Nanobody design against a Hirschia response regulator receiver protein

A tryptophan on one helix is the most distinctive residue of this site on the response regulator receiver protein from Hirschia. Around it lie further helical surface and a short stretch of loop with accessible backbone.

Target sequence: MRVTNLNAVDVLIYSRHKNLVHLEKTALHSFGVKRIESVGELQNLKEAVRHNYRDIIIINHAPGLPIAPLVEAVRSETHASNPYGAVLLMTATPSQRVVREAVQAGVDGVMALPFTGNDLWRQIVNLVNQNRAFVRTENYFGPCRRRLQNIKYNGAERRDDAA

Starting nanobody: QVQLVESGGGSVQPGESLRLSCQASGRTFSSYIMAWYRQAPGKQRELVARIAGDGLTDYGDSAWGRFTISRDNTRNTVYLQMTSLNVEDTAVYYCNGLSFTIGASAKISDYWGRGTQVTVSS

Predicted structure:
């Protein structure tokens, strides 16, 4: 059994819906997360990841919300304080299309609503302790996507530590 | 509805050990995050330890290295094993059970026991 202290973990929530944010904050507080902020617009997300070193970014998915621009803002090596932050997508509609879009954008995990407090606590601990290998190509910077689905990694993708 | 009943409190001398138990009524014990809190006279209530249904644990600063939380989901019981007790551990110890469902039918359930007194004195 692993023991994890979440007091120093910084969590940023991107959401257009305040009610879900309140529930997520309440749950996170109950696990000992003390650093929680939320934003509702892309420009505010960009500022929030610039000003603070974010360990975890939760994205509350909504129909019509493009995932890639949000993940790109987090992964910006020139703008974000921590472009390696773990990205967790929450969705009520975990269709194959939504999951594929999320994986292609470079999220670290997807949680289907509804979920329990136990589920959220375990997921946060997993993300904090996860060995997350990153890949850089000319068109992508983010976690290795091979582990999330049937994405094959055969050495054809290049890793590039500098752009 | 969940009822929580603490037991195992009492008076001990510094350096001794004590084991607290909390019996939970109700059907979905494993879905609860269980915790021990304590409150000394004149102080605010503080976390001692918490444990998820699957055994994931977290400890408050004062408990680190000396106290162990555990649970038995088949007996609906959570335990706090306290070792190397000192006078600063004197407090009322409360059992807490917390359940969240997040989504379309969001619900938060938060239950507290009445507490059990632990007194450490020479």
């Amino acid at each position: 059994m692993r023991v994890t202290n979440l007091n120093a973990v910084d969590v940023l929530i991107y959401s257009r819906h305040k009610n879900l944010v309140h529930l997520e904050k309440t749950a996170l507080h109950s696990f000992g997360v003390k650093r929680i902020e939320s934003v509702g617009e892309l420009q505010n997300l960009k500022e929030a990841v610039r000003h603070n070193y974010r360990d975890i970014i939760i994205i509350n998915h909504a129909p019509g919300l493009p995932i890639a621009p949000l993940v790109e803002a987090v992964r910006s090596e020139t703008h974000a304080s921590n472009p390696y932050g773990a990205v967790l997508l929450m969705t009520a509609t975990p269709s194959q299309r939504v999951v594929r879009e999320a994986v292609q954008a470079g999220v670290d995990g997807v949680m289907a609503l509804p979920f329990t407090g136990n589920d959220l606590w375990r997921q946060i601990v997993n993300l904090v302790n996860q060995n997350r290998a990153f890949v850089r190509t000319e068109n992508y910077f983010g976690p290795c996507r091979r582990r999330l689905q049937n994405i094959k990694y055969n050495g054809a993708e290049r890793r590039d530590d500098a752009a | 509805q969940v009822q929580l009943v603490e037991s195992g409190g009492g008076s001990v001398q510094p350096g001794e050990s004590l084991r607290l138990s909390c019996q939970a009524s109700g059907r979905t014990f494993s879905s609860y995050i269980m915790a021990w809190y304590r409150q000394a006279p004149g102080k605010q209530r503080e976390l001692v330890a918490r444990i998820a249904g699957d055994g994931l644990t977290d400890y408050g600063d004062s408990a680190w290295g000396r106290f162990t939380i555990s649970r038995d989901n088949t007996r609906n019981t959570v335990y706090l094993q306290m070792t190397s007790l000192n006078v600063e551990d004197t407090a009322v110890y409360y059992c807490n059970g917390l359940s969240f469902t997040i989504g379309a039918s969001a619900k938060i359930s938060d239950y507290w026991g009445r507490g059990t007194q632990v007194t450490v004195s020479s």

All structures and effects described here come from modelling, and none has been checked at the bench. Numbering runs sequentially along each chain and follows no antibody scheme.

At the start, the binder's I33, R50, A52, L56 and D58 surround that tryptophan, target W121. Binder S31 and G53 make backbone hydrogen bonds to target N118, and binder D54 forms a salt bridge with target R122. CDR3 lies against the helix bearing target L23 and pairs with the backbone of target F115 and G117. Each trial alters the parent sequence, meaning the best design so far, and is compared with it.

Trial 1 swaps I to L at position 102 and G to Y at position 103, in CDR3. The predicted effect on binding is strongly detrimental. In the parent, I102 rests against target F115 and pairs with its backbone, while G103 grazes target L113 and P114. The variant has no reliable pose, so its contacts are unknown. The loop may need glycine's flexibility, but the swaps cannot be separated.

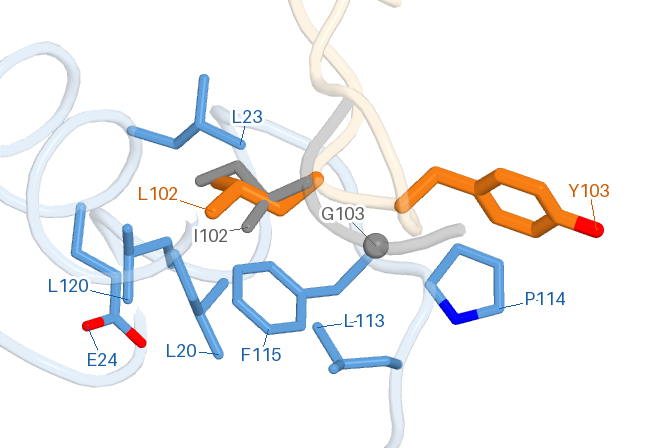
I to L at 102 and G to Y at 103, with old side chains in gray, new ones in orange and target residues, including L113, P114 and F115, in blue. The close-ups each come from a single predicted structure, whose polar contacts are dashed; the discussion ignores those that don't recur across predictions.

Trial 2 swaps S to D at position 31 and I to V at position 33, in CDR1, leaving the modelled hold on the target far looser. The parent's S31 bonds to target N118, and its I33 touches target F31 and W121. The variant cannot be placed with confidence; either the added charge or the reduced hydrophobic bulk could be responsible.

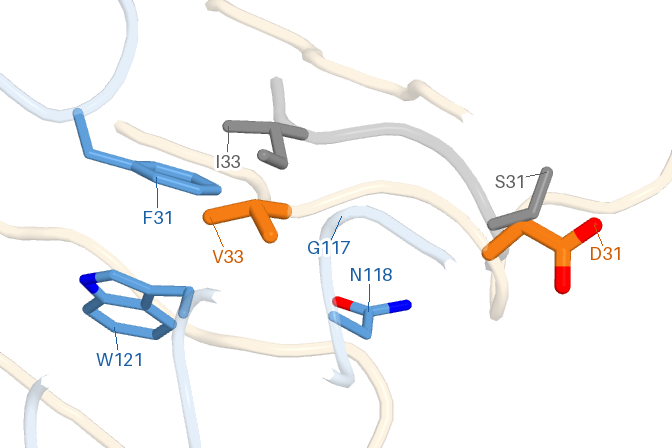
S to D at 31 and I to V at 33, with target F31, G117, N118 and W121.

In trial 3, if G to S at position 55 and L to M at position 56 enter CDR2, binding is expected to weaken sharply. G55 has no lasting contact, whereas L56 lies across target W121, R122 and V125. No dependable complex emerges. Serine may strain the turn, or flexible methionine may fit less well.

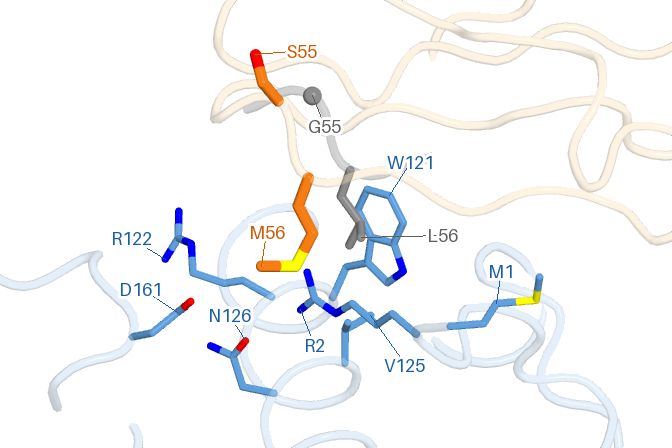
G to S at 55 and L to M at 56, with target W121, R122 and V125.

Trial 4 swaps Y to F at position 32 in CDR1 and G to T at position 55 in CDR2. The computed effect is very unfavorable. Y32 only brushes target N118 and G55 has no steady partner, so contacts do not explain why the pose becomes uncertain. Both trials replacing G55 fare badly, which suggests a role in loop shape, though neither isolates it.

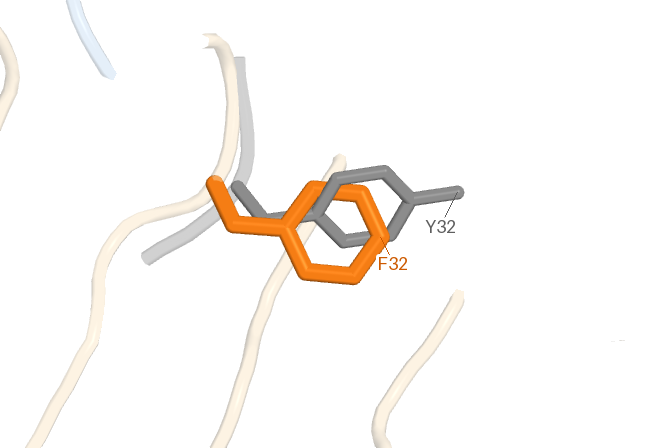
Y to F at 32, with no target residue near enough to draw.

Trial 5 swaps I to P at position 33 in CDR1 and G to A at position 53 in CDR2, and the predicted grip is much looser. In the parent, I33 meets target F31 and W121, and G53 bonds to target N118. The variant gives no trustworthy arrangement. Proline could distort the backbone, and alanine's methyl group could crowd the approach to N118.

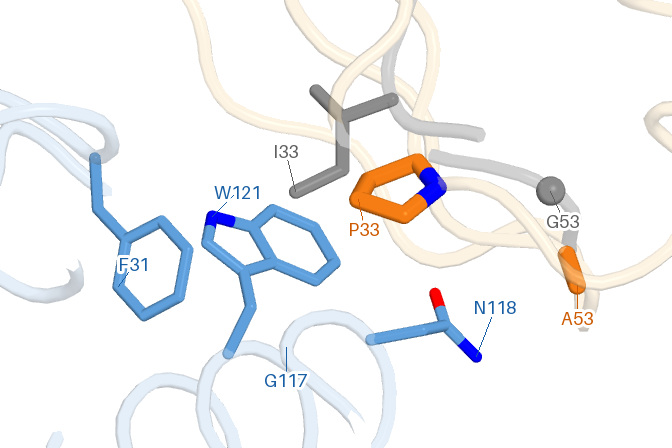
I to P at 33 and G to A at 53, with target F31, N118 and W121.

In trial 6, if L to W at position 56 is introduced alone, binding is predicted to weaken greatly. Leucine fits against target W121, R122 and V125, while the tryptophan variant finds no convincing placement. The indole is probably too large for this part of the helix.

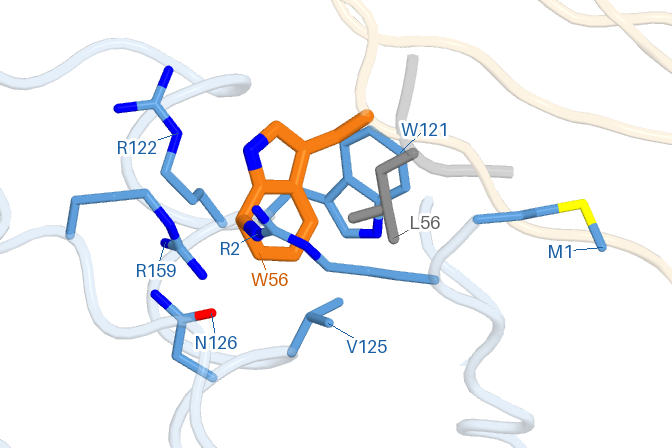
L to W at 56, with target W121, R122, V125 and N126.

Trial 7 swaps S to N at position 109 in CDR3, and the predicted effect is about neutral. Neither side chain keeps contact with the target, so exchanging these small polar groups plausibly matters little. The starting design remains the parent sequence.

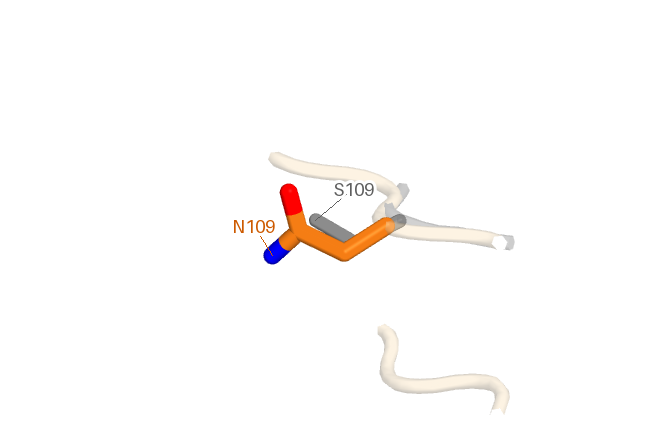
S to N at 109, with no target residue near enough to draw.

Trial 8 swaps A to V at position 52 and G to K at position 53, in CDR2, leaving the computed hold far weaker. A52 sits against target W121, and G53 makes its backbone bond to target N118. With both enlarged, the binding mode is unresolved, suggesting little spare room between this loop and the helix.

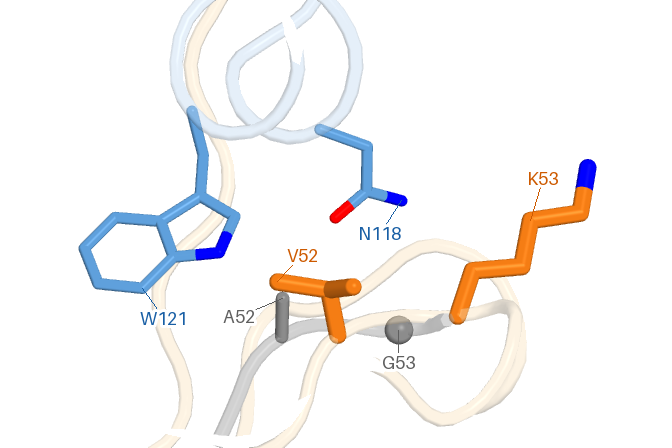
A to V at 52 and G to K at 53, with target N118 and W121.

In trial 9, if D to L at position 58 in CDR2 and D to N at position 110 in CDR3 are introduced, binding is expected to improve. L58 keeps the aspartate's contact with target W121 and adds target T4. N110 lightly touches target S30, where D110 had no steady contact. Elsewhere, binder I33 gains target G117 and N118 and binder L98 gains target S30, while binder A52 loses target W121 and binder F100 loses target T26 and S30. Leucine should suit an indole neighbor better than a carboxylate does, but either swap may contribute. Both are carried forward.

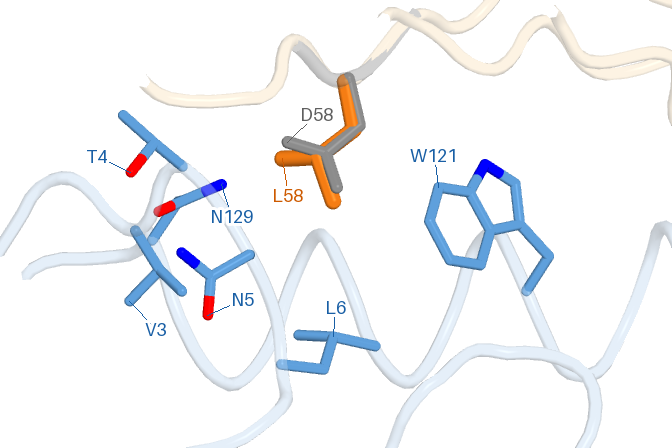
D to L at 58, with the old binder laid onto the new pose beside target V3, T4, L6 and W121.

Trial 10 swaps Y to R at position 59 in CDR2. The modelled effect on binding is detrimental. Tyrosine skims target T4 and N5, and arginine skims only T4. So small a change in contact does not clearly explain the loss.

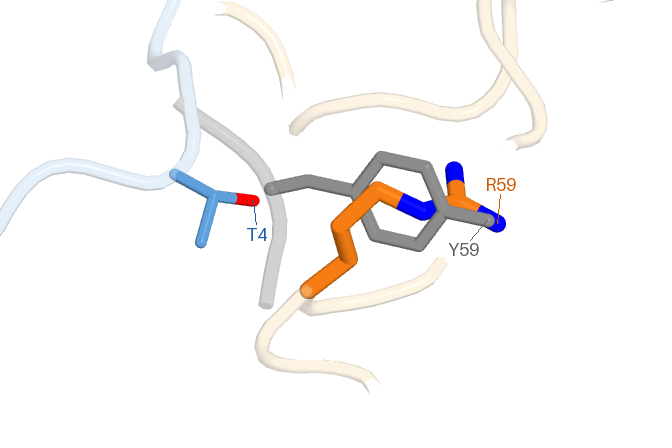
Y to R at 59, with the old binder laid onto the new pose beside target T4.

Trial 11 swaps A to L at position 106 in CDR3, leaving the predicted hold tighter. The parent's alanine scarcely reaches target L23, whereas leucine settles against both L23 and T26. Covering more of this helix apparently outweighs the loss of binder R50's hydrogen bond to the target S30 backbone, binder A104's contact with target P114 and binder I108's with target T26. L106 joins the parent sequence.

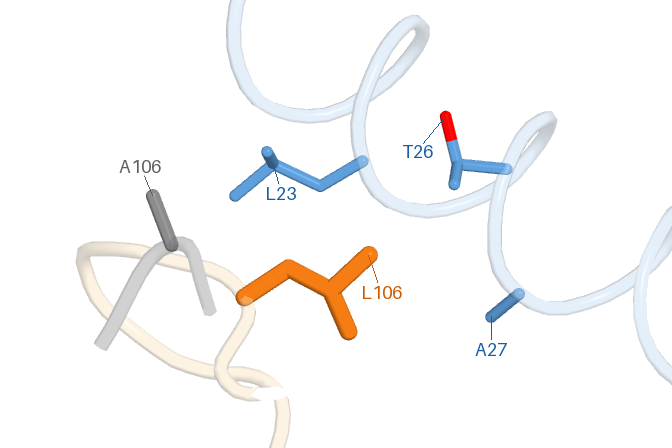
A to L at 106, with target L23, T26 and A27.

In trial 12, if D to G at position 54 in CDR2 and F to M at position 100 in CDR3 are introduced, binding is predicted to fall steeply. Glycine gives up the salt bridge to target R122. Methionine keeps phenylalanine's contacts with target A27, F31 and G117, including the backbone bond to G117, but loses T116 and L120. Binder S30 also loses its backbone bond to target N118, and binder L98 parts from target S30. Lost charge pairing and poorer packing may both count.

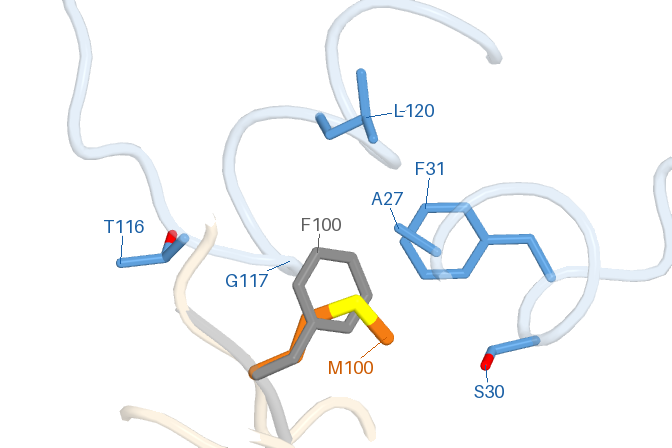
F to M at 100, with target A27, F31, T116, G117 and L120.

Trial 13 swaps L to T at position 56 in CDR2 and I to V at position 102 in CDR3. The computed effect on binding is favorable. T56 keeps leucine's contacts with target W121 and V125, drops R122 and adds a backbone hydrogen bond to W121. V102 retains target L23, F115 and the backbone pairing with F115, shedding only E24. Compact branched side chains may let both loops seat better, although neither swap is tested alone. Both pass into the parent sequence.

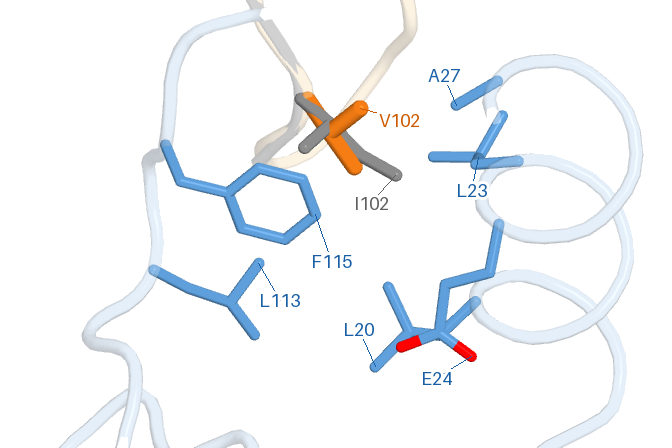
I to V at 102, with target L23, E24 and F115.

Trial 14 swaps F to M at position 100 alone, leaving the modelled hold much looser. Again methionine keeps the backbone bond to target G117 but misses target T116 and L120. Binder T56 also loses its bond and packing with target W121, although binder I33 gains contact there. The flat ring appears to fill the space between the helices as a flexible chain cannot. This swap could account for trial 12 by itself, so the value of D54 remains unsettled.

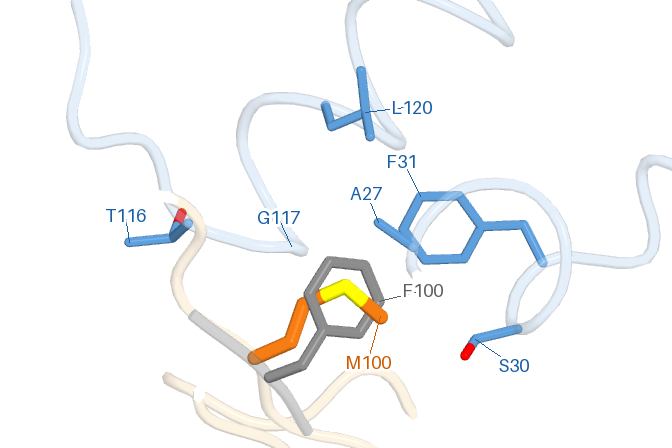
F to M at 100, with target A27, S30, F31, T116, G117 and L120.

In trial 15, if A to F at position 52 and Y to I at position 59 enter CDR2, binding is expected to weaken severely. The parent's A52 lies against target W121, and its Y59 brushes target R2, V3 and T4. The variant has no credible docking. A clash between phenylalanine and W121 would agree with trial 8, but isoleucine may share the blame.

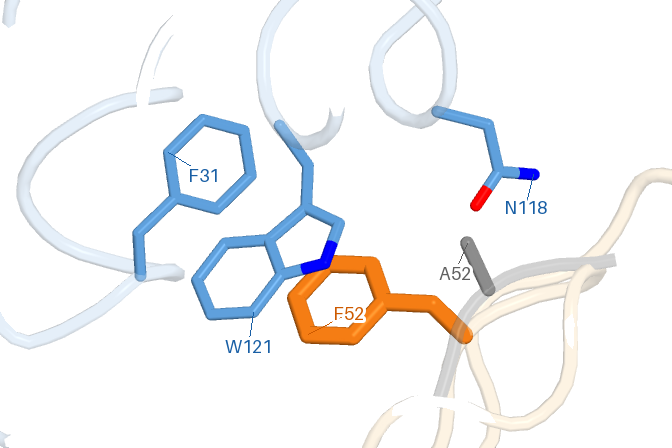
A to F at 52, with target F31, N118 and W121.

Trial 16 swaps T to K at both position 56 in CDR2 and position 101 in CDR3. The predicted effect is strongly detrimental. K56 keeps the backbone bond to target W121, but trades packing against W121 and V125 for contact with R122 and a hydrogen bond to N126. K101 leans on target P114, where threonine grazed P114, F115 and T116. Lost nonpolar contact and a positive charge beside R122 are plausible costs, though K101 may also contribute.

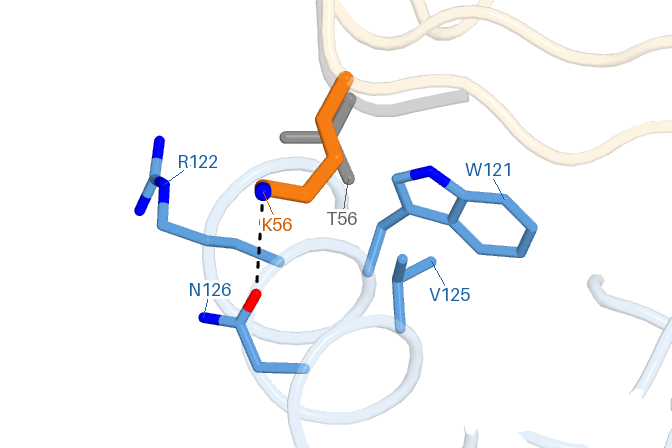
T to K at 56, with target W121, R122, V125 and N126.

Trial 17 swaps Y to I at position 59 in CDR2 and V to T at position 102 in CDR3, and the computed grip is far looser. In the parent, Y59 skims the target's N-terminus, while V102 meets target L23 and F115. The variant's placement is uncertain. Threonine would bring a hydroxyl into a hydrophobic patch, but every variant replacing Y59 also does worse, so the cause stays open.

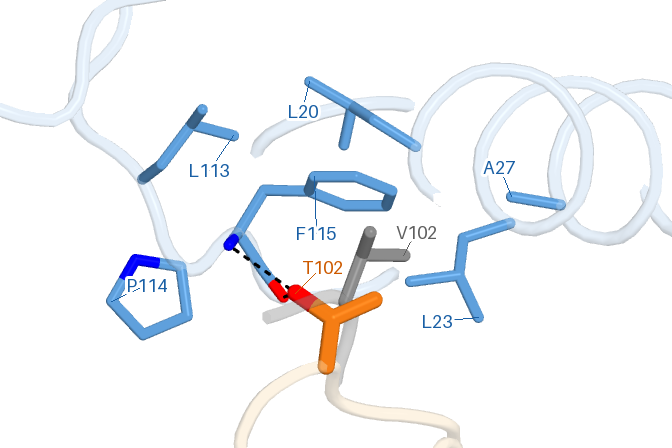
V to T at 102, with target L20, L23, L113 and F115.

The best design overall comes from trial 13 and is predicted to bind far better than the start, with a confidently modelled interface. It carries L to T at 56, D to L at 58, I to V at 102, A to L at 106 and D to N at 110.

Final sequence: QVQLVESGGGSVQPGESLRLSCQASGRTFSSYIMAWYRQAPGKQRELVARIAGDGTTLYGDSAWGRFTISRDNTRNTVYLQMTSLNVEDTAVYYCNGLSFTVGASLKISNYWGRGTQVTVSS

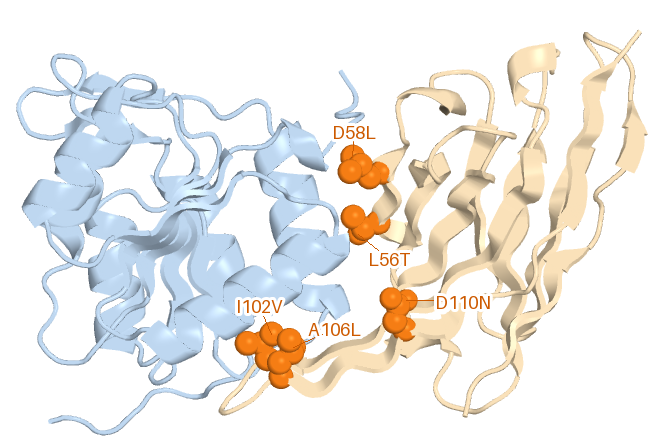
The whole final complex, with the target pale blue, the binder pale orange and side chains that differ from the start as orange spheres.

The predictions favor a binder that surrounds target W121 closely: a small residue at 52, compact threonine at 56 and leucine at 58, which also reaches target V3 and L6. Binder R50 spans target F31 and W121, with I33 also against F31. The favored design keeps backbone hydrogen bonds from binder positions 30, 31 and 53 to target N118, and an acid at 54 facing target R122. Framework D61 and W64 meet target T4 and R2, respectively.

In CDR3, the predictions favor phenylalanine at 100 and a nonpolar branched residue at 102, paired with the backbone of target G117 and F115, plus leucine at 106 over target L23 and T26. Single swaps argue against tryptophan at 56, arginine at 59 and methionine at 100. Paired swaps argue, less firmly, against enlarging 52 or 53, replacing I33 or the glycines at 55 and 103, and placing lysine at 56 or a polar group at 102.